Designing a nanobody against a BrnT family toxin

The target is a BrnT family toxin from Cyanophyceae: MFPLQKEAEMVFFDPLAIHDLDPGCITEERFIAVGMGNMGSLLVVIYTLRGEVIRLISARRATKQERKTYEKGI

The starting nanobody, numbered sequentially rather than by an antibody scheme, is: EVQLQESGGGLVQAGGSLRLSCAASGSISNYNVLGWYRQAPGKQREVVAVILPAGLTLYVDSVKGRFTISRDNAKNTVYLQMNSLKPEDTAVYYCNVRGSSSSLGLEWGKGTLVTVSS

Backbone model:
């Protein structure tokens, strides 16, 4: 279990979360989600799909710029 | 920017089925996440089901195996098939669509009431 993994799982249920295709990975389809974790932090989560299951690759807190983008979508 | 309108709610007895529809005024293919949420009286709005990029679906545990979220891009419509309904499923159901960082957008429907009687 990597840091923030449990908190990051709630990002997938954030109704305001922004999801993008990760352009930096050409060996597999990866996605980037920006959304609220369960402890009130805005997180950036990288994930991929293995069959019908989400695989979390990493999670980190959003930067100030990323927060501004998220807030513009609200 | 699309407008969303839910339909298909109503009164149903426990054990019954309903199919909710969420019709968009424009293309939903540009949105990365589609979802259904619900709010019961006196409770916070909660997730029911979402469609993630690449078509993966997620469900809250309380509806797994009973509810199915789907989409029809040609009709610009998101569906929620609700089977084996329980009184605890009584709520106003909202659909929602979310964009990407390069094409921001967040749209909610107006909601449709589902009442499940025992």
């Amino acid at each position: 279990m990597f840091p923030l993994q449990k908190e990051a799982e709630m990002v997938f249920f954030d109704p305001l979360a922004i999801h993008d295709l990760d352009p930096g990975c050409i060996t597999e389809e990866r996605f980037i989600a920006v959304g609220m974790g369960n402890m009130g932090s805005l997180l950036v989560v990288i994930y991929t799909l293995r069959g019908e299951v989400i695989r979390l690759i990493s999670a980190r807190r959003a930067t100030k710029q990323e927060r501004k983008t998220y807030e513009k979508g609200i | 920017e699309v407008q969303l309108q839910e339909s298909g709610g109503g009164l149903v007895q426990a054990g019954g089925s309903l199919r909710l529809s969420c019709a968009a005024s424009g293309s939903i293919s540009n949105y990365n996440v589609l979802g259904w949420y619900r709010q019961a009286p006196g409770k916070q709005r909660e997730v029911v089901a979402v469609i993630l990029p690449a078509g993966l679906t997620l469900y809250v545990d309380s509806v797994k195996g009973r509810f199915t979220i789907s989409r029809d891009n040609a009709k610009n419509t998101v569906y929620l098939q609700m089977n084996s309904l329980k009184p605890e499923d009584t709520a106003v159901y909202y659909c929602n669509v979310r964009g990407s960082s390069s094409s921001l957008g967040l749209e909610w429907g107006k909601g449709t009431l589902v009442t499940v009687s025992s």

The structures and binding effects described here are computed, so however plausible, they remain unmeasured predictions.

Does Leu56Asn, in the binder's CDR2, improve affinity for the target?

Result: No, predicted affinity drops sharply. Leu56 lies against target Leu49, Glu52 and Ile54, whereas the mutant has no reliable pose. A small polar amide probably suits this largely greasy patch poorly. The starting design remains the parent, the best design so far.

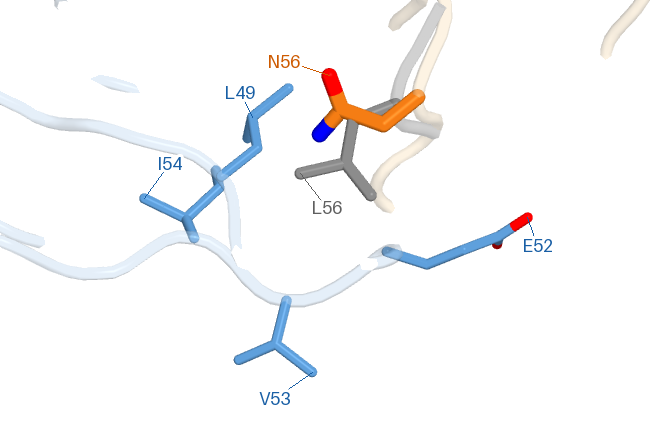
Leu56Asn near target Leu49, Glu52 and Ile54, with the old side chain gray, the new one orange and target residues blue. Dashes in these pictures mark polar contacts in a single prediction; only those that persist from model to model count as bonds in the text.

Imagine a mutant with Leu56Ile in CDR2 and Ser100Thr and Leu104Pro in CDR3. How would its affinity compare?

Result: Predicted affinity is higher, and this becomes the parent. Ile56 keeps target Leu49 and Glu52 but not Ile54. Thr100, like serine, only grazes target Ile18, His19 and Asp20. Pro104 gives up leucine's contacts with target Ile18, Thr69, Lys72 and Gly73, and binder Ala54 leaves target Phe31. These losses do not explain the gain, and no single replacement can take the credit.

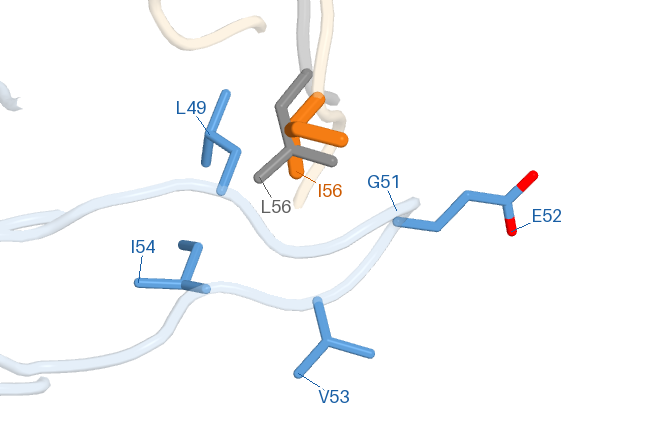
Leu56Ile beside target Leu49, Glu52 and Ile54.

With Arg98Lys in CDR3, would the binder hold the target more firmly?

Result: No, far less firmly in the prediction. Arg98 hydrogen-bonds to the backbone of target Asp14 and Pro15 and rests on Pro15 and Leu16. Lysine yields no dependable pose, so keeping the positive charge is evidently not enough.

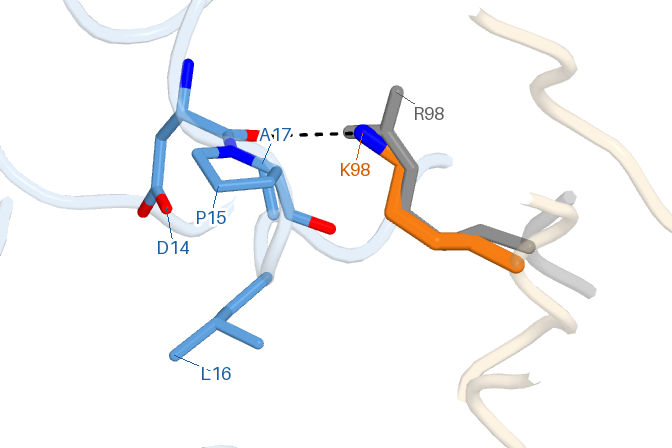
Arg98Lys by target Asp14, Pro15 and Leu16.

Evaluate Asn32Tyr in CDR1, Leu52Arg in CDR2 and Thr100Val in CDR3 together: better binder, worse or equivalent?

Result: A much worse predicted binder, with no convincing pose. In the parent, Asn32 bonds to the backbone of target His19, Leu52 covers target Phe12 and Ile54, and Thr100 makes only glancing contact. Placing a charge on that hydrophobic pair may be costly, but the three effects cannot be separated.

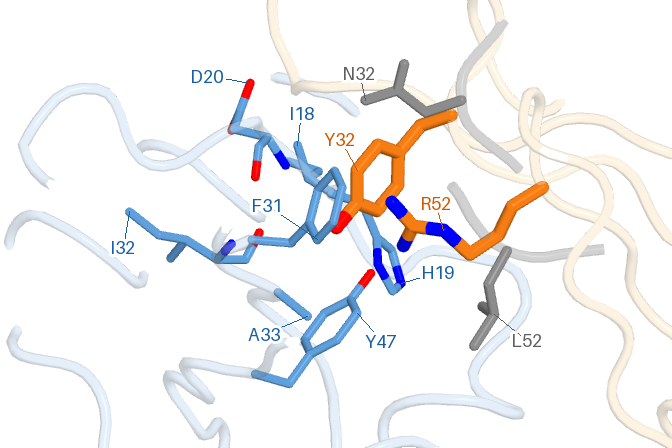
Asn32Tyr and Leu52Arg, laid onto the parent's pose, with target His19, Phe31 and Tyr47.

How does Leu106Gly, in CDR3, affect recognition of the target?

Result: Predicted recognition improves, and the mutant becomes the parent. Glycine abandons leucine's contact with target Leu16, but other contacts shift. Binder Tyr31 gains a hydrogen bond to target Glu29 and packing on Phe31, while binder Val50 reaches target Phe13. Binder Asn32 and Arg98 lose their bonds to the backbones of target His19 and Pro15, respectively, and binder Pro53 leaves His19. Removing the side chain may let the nanobody settle into a better overall fit.

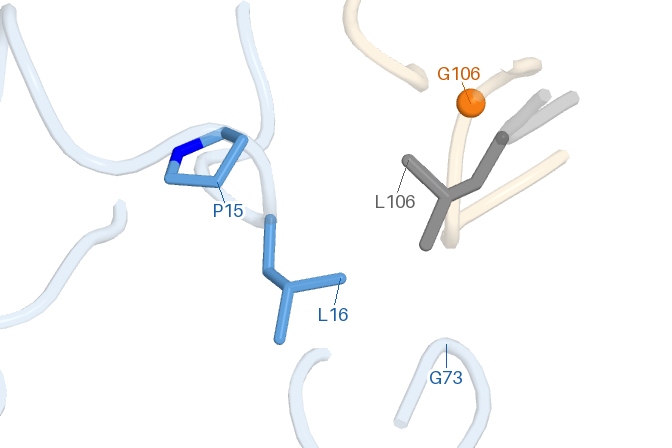
Leu106Gly near target Pro15, Leu16 and Gly73.

Does Gly105Tyr, next door in CDR3, improve affinity?

Result: No, predicted affinity drops. Glycine just brushes target Leu16 and Gly73. Tyrosine packs against Gly73, but binder Leu52 loses target Leu49. The added contact may not repay the disturbance elsewhere.

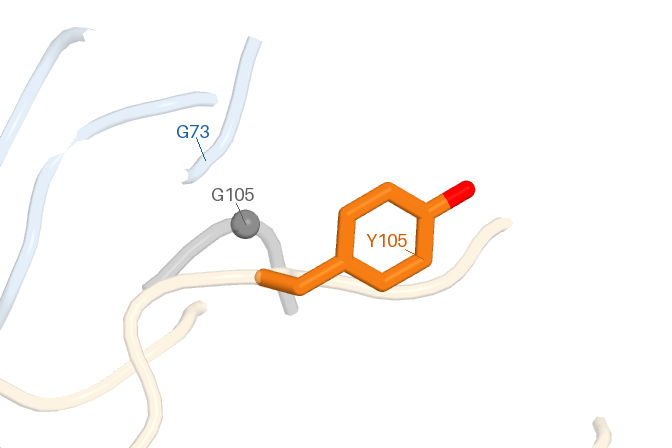
Gly105Tyr beside target Gly73.

Suppose a mutant differs from the parent only by Gly99Tyr in CDR3. How would its affinity compare?

Result: Predicted affinity is much lower. Gly99 forms a backbone-to-backbone hydrogen bond with His19, on a target strand, while tyrosine makes no lasting contact. Binder Arg98 rearranges its contacts, and binder Leu52 and Pro53 leave target Leu49. The close backbone approach probably leaves no room for a ring.

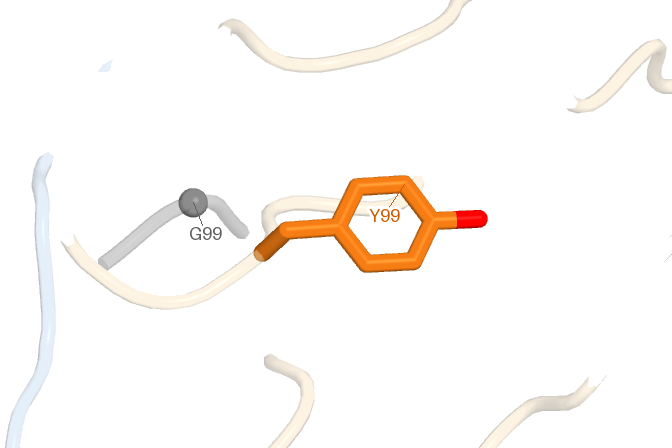
Gly99Tyr, with no target residue near enough to draw.

Would Val33Asn in CDR1, Ile56Tyr in CDR2 and Thr100Tyr in CDR3 together give a firmer hold?

Result: No, the predicted hold is far weaker, and no trustworthy pose emerges. The parent's Val33 touches target His19, Ile56 meets target Leu49 and Glu52, and Thr100 skims the His19 strand. Added polarity at the first site or bulk at the others could be responsible.

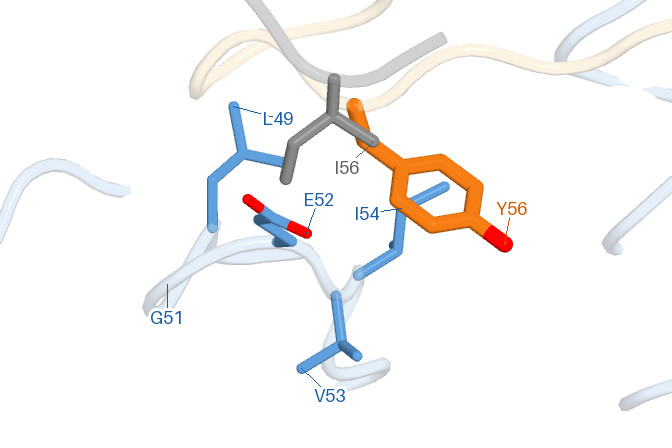
Ile56Tyr, laid onto the parent's pose, near target Leu49, Glu52 and Ile54.

Is Val33Met alone better, worse or equivalent?

Result: It is predicted to be much worse. Methionine keeps valine's contact with target His19 and adds Phe12, but binder Leu52 and Pro53 lose target Leu49, and binder Arg98 loses target Ala17. The longer side chain may wedge its neighbours away from the target.

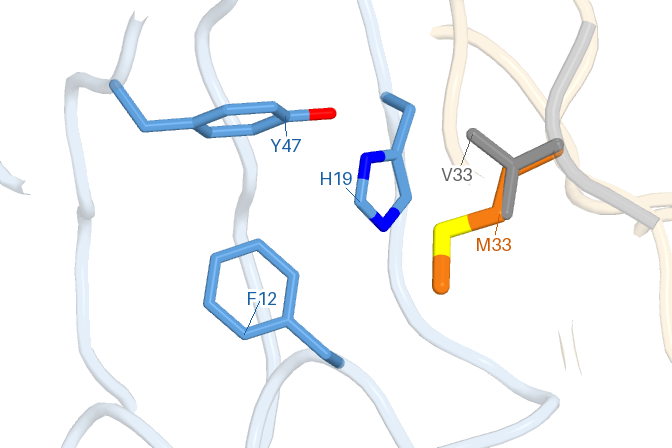
Val33Met among target Phe12, His19 and Tyr47.

What does Pro104Ser do to recognition?

Result: Predicted recognition suffers badly. In the current parent, Pro104 has come to rest on target Ile18 and Lys72, and serine holds neither. Binder Asn32 regains its backbone bond, but binder Tyr31 loses target Glu29 and Phe31, and binder Val50 loses target Phe13. Proline probably supplies both a nonpolar surface and a useful constraint on the loop.

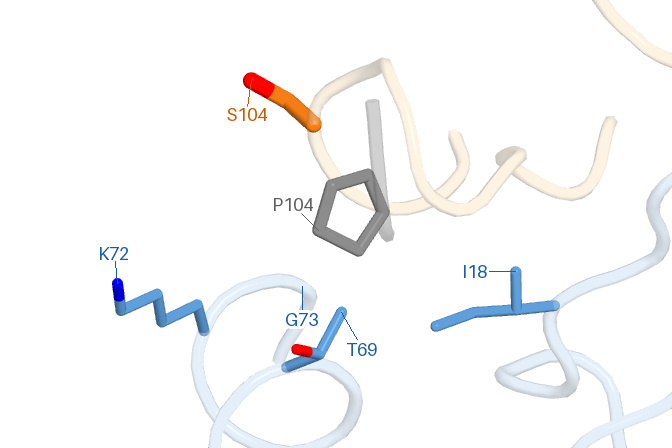
Pro104Ser near target Ile18, Thr69 and Lys72.

Does Gly99Phe improve affinity?

Result: No, predicted affinity falls steeply. The backbone bond to target His19 disappears, and phenylalanine only skims target Ala17, Ile18 and His19. Binder Leu52 and Pro53 again leave target Leu49. Since both rings fare alike, bulk seems a likelier problem than tyrosine's hydroxyl.

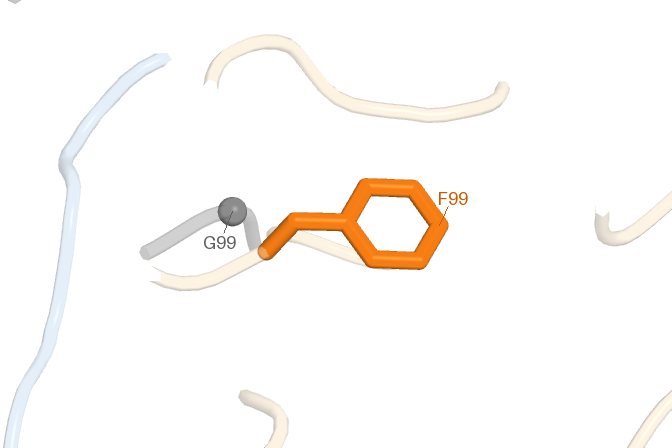
Gly99Phe, with no target residue within drawing range.

Imagine restoring the original serine with Thr100Ser. How would affinity compare?

Result: Predicted affinity is lower. Both residues merely graze target Ile18, His19 and Asp20, so local contacts offer no explanation. Elsewhere, binder Tyr31 loses its bond to target Glu29, and binder Leu52 and Pro53 lose target Leu49. Threonine's branch may help shape CDR3.

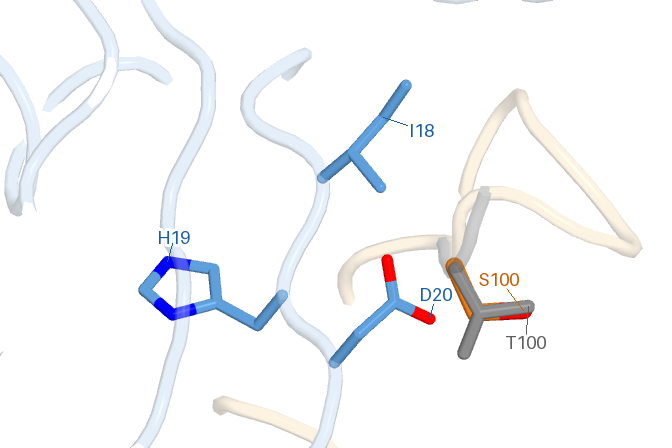
Thr100Ser alongside target Ile18, His19 and Asp20.

With Ile56Tyr on its own, would the binder hold more firmly?

Result: No, about as firmly as before in the prediction, so isoleucine stays. Tyrosine keeps target Leu49 and Glu52 and adds Val53 and Ile54, with no clear benefit. The site seems to tolerate a large, mostly nonpolar side chain, which points to Val33Asn, Thr100Tyr or the combination as the cause of the earlier collapse.

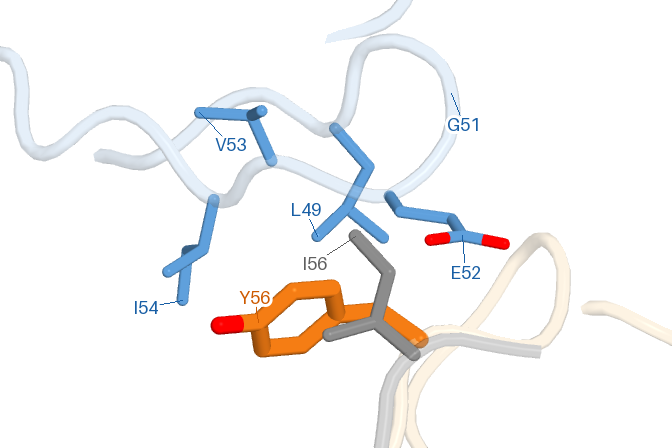
Ile56Tyr against target Leu49, Glu52, Val53 and Ile54.

Evaluate Arg98Met: better binder, worse or equivalent?

Result: A better predicted binder, which becomes the parent. Arginine by now hydrogen-bonds to target His19 and to the backbone of Phe12 and Asp14, and lies against Asp14, Pro15, Ala17 and His19. Methionine simply packs on Pro15 and His19. Burying a charge is costly, so arginine's many bonds may only partly repay that cost. Lysine, tried in an earlier parent, may have repaid less, while neutral methionine avoids it.

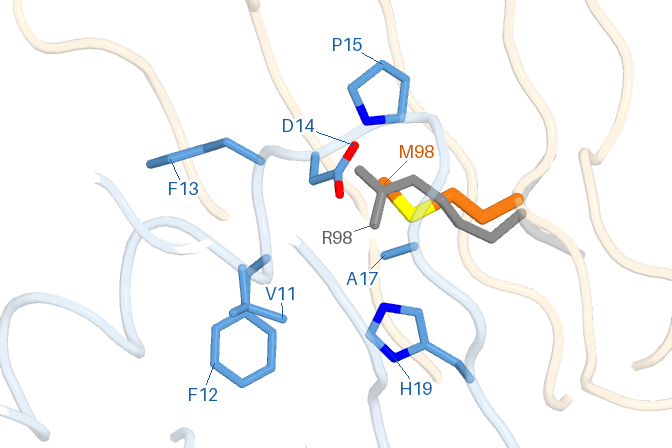
Arg98Met near target Phe12, Asp14, Pro15 and His19.

How does Tyr31Phe, in CDR1, affect recognition?

Result: Predicted recognition looks essentially the same, and tyrosine is kept. Phenylalanine cannot form the hydrogen bond to target Glu29, but still packs on target Leu21, Glu29 and Phe31. The ring appears to matter more than the hydroxyl.

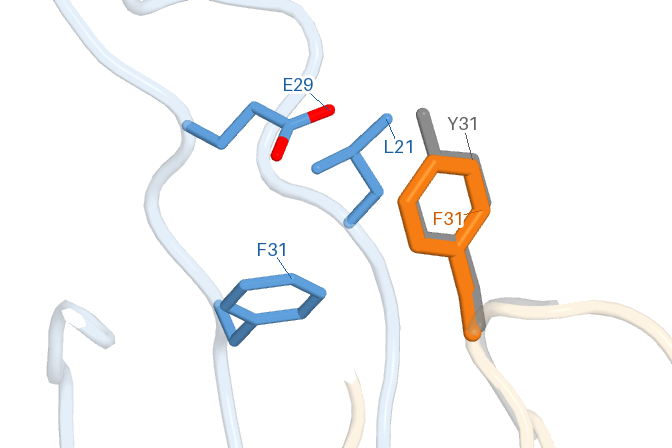
Tyr31Phe against target Leu21, Glu29 and Phe31.

Does Ser101Ile, in CDR3, improve affinity?

Result: No, predicted affinity drops. Serine bonds to target Asp20 through both backbone and side chain. Isoleucine keeps the backbone bond but trades the other for packing, likely a poor exchange beside a carboxylate. Binder Leu52 also loses target Leu49.

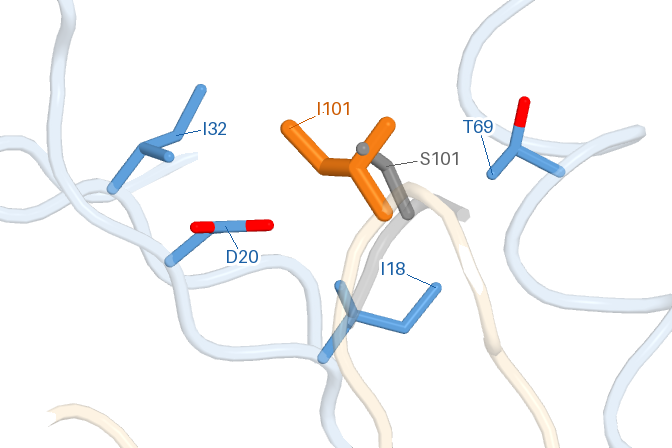
Ser101Ile near target Ile18, Asp20 and Thr69.

Picture a mutant with Tyr31Thr, Leu58Phe and Met98Thr, one in each CDR. How would its affinity compare?

Result: Predicted affinity is lower. Thr31 leaves target Glu29, keeps Leu21 and Phe31, touches Asp20 and bonds to the backbone of His19. Phe58 covers target Phe12, Phe13 and Ile54 as leucine does, and Thr98 retains target Pro15 and His19. Despite some new contacts elsewhere, binder Leu52 and Pro53 lose target Leu49. Smaller side chains at 31 and 98 may fill the interface less well, though no replacement is isolated.

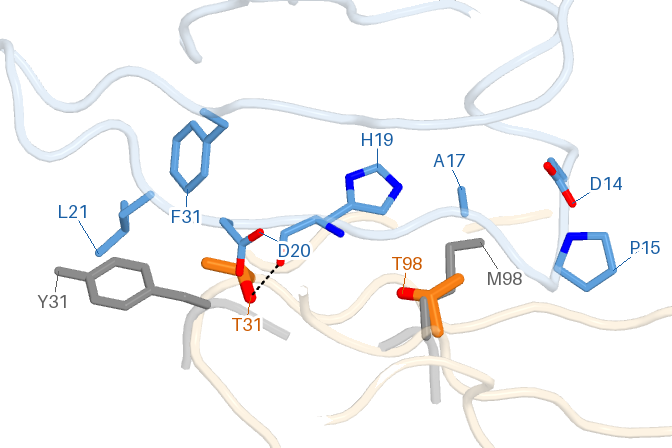
Tyr31Thr and Met98Thr with target Pro15, His19, Leu21 and Phe31.

Would Ile56Pro, Gly99Tyr and Pro104Asn together make the hold firmer?

Result: No, it is predicted to be far weaker, with no credible pose. The parent's Ile56 now spans target Leu49, Glu52, Val53 and Ile54, Gly99 pairs with target His19, and Pro104 sits on target Ile18 and Lys72. Gly99Tyr was already very damaging alone, so the other replacements cannot be judged.

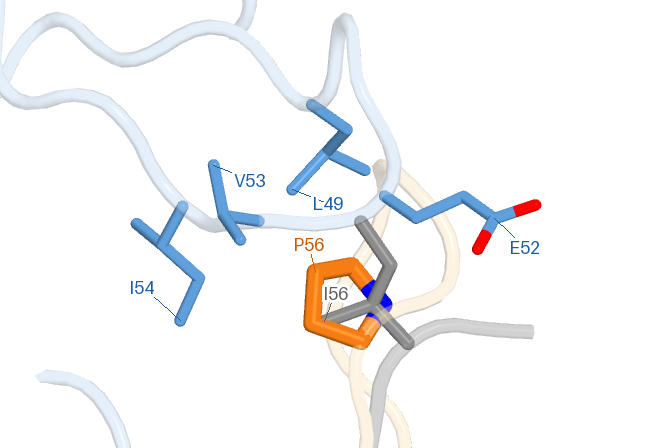
Ile56Pro, laid onto the parent's pose, by target Leu49, Glu52, Val53 and Ile54.

The best design overall carries Leu56Ile, Arg98Met, Ser100Thr, Leu104Pro and Leu106Gly. It has a confidently modelled interface and is predicted to bind far better than the start.

Its sequence is: EVQLQESGGGLVQAGGSLRLSCAASGSISNYNVLGWYRQAPGKQREVVAVILPAGITLYVDSVKGRFTISRDNAKNTVYLQMNSLKPEDTAVYYCNVMGTSSSPGGEWGKGTLVTVSS

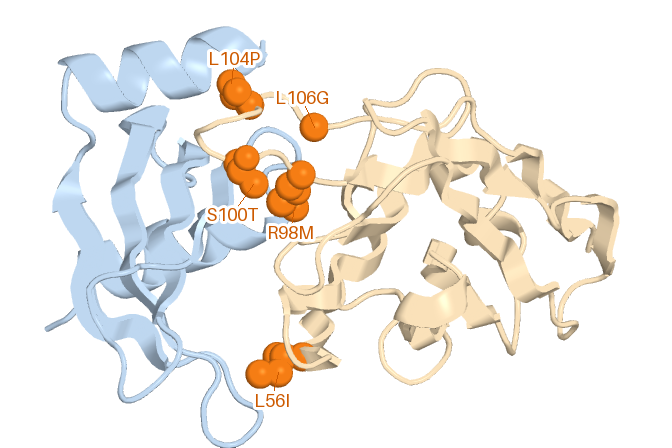
The final complex, with the target pale blue, the binder pale orange and the side chains that differ from the start as orange spheres.

The predictions favor a binder that covers target Phe12, Phe13, Leu49 and Ile54 with nonpolar side chains, supplied here by Val47, Val50, Leu52, Pro53, Ile56 and Leu58. Many weaker mutants lose contact with Leu49. Target Pro15 is enclosed by binder Tyr37, Trp108 and Met98, with methionine favored over arginine.

Along the target strand bearing His19 and Asp20, the predictions favor a compact valine at binder position 33, glycine at 99 for backbone pairing, threonine at 100 and a hydrogen-bonding serine at 101. They also favor an aromatic ring at 31 against target Leu21 and Phe31, proline at 104 against target Ile18 and Lys72, and glycines at 105 and 106.

They disfavor asparagine at binder position 56, lysine at 98, serine at 104, isoleucine at 101 and extra bulk at 33, 99 or 105. An added contact is little help if it unsettles the rest of the interface.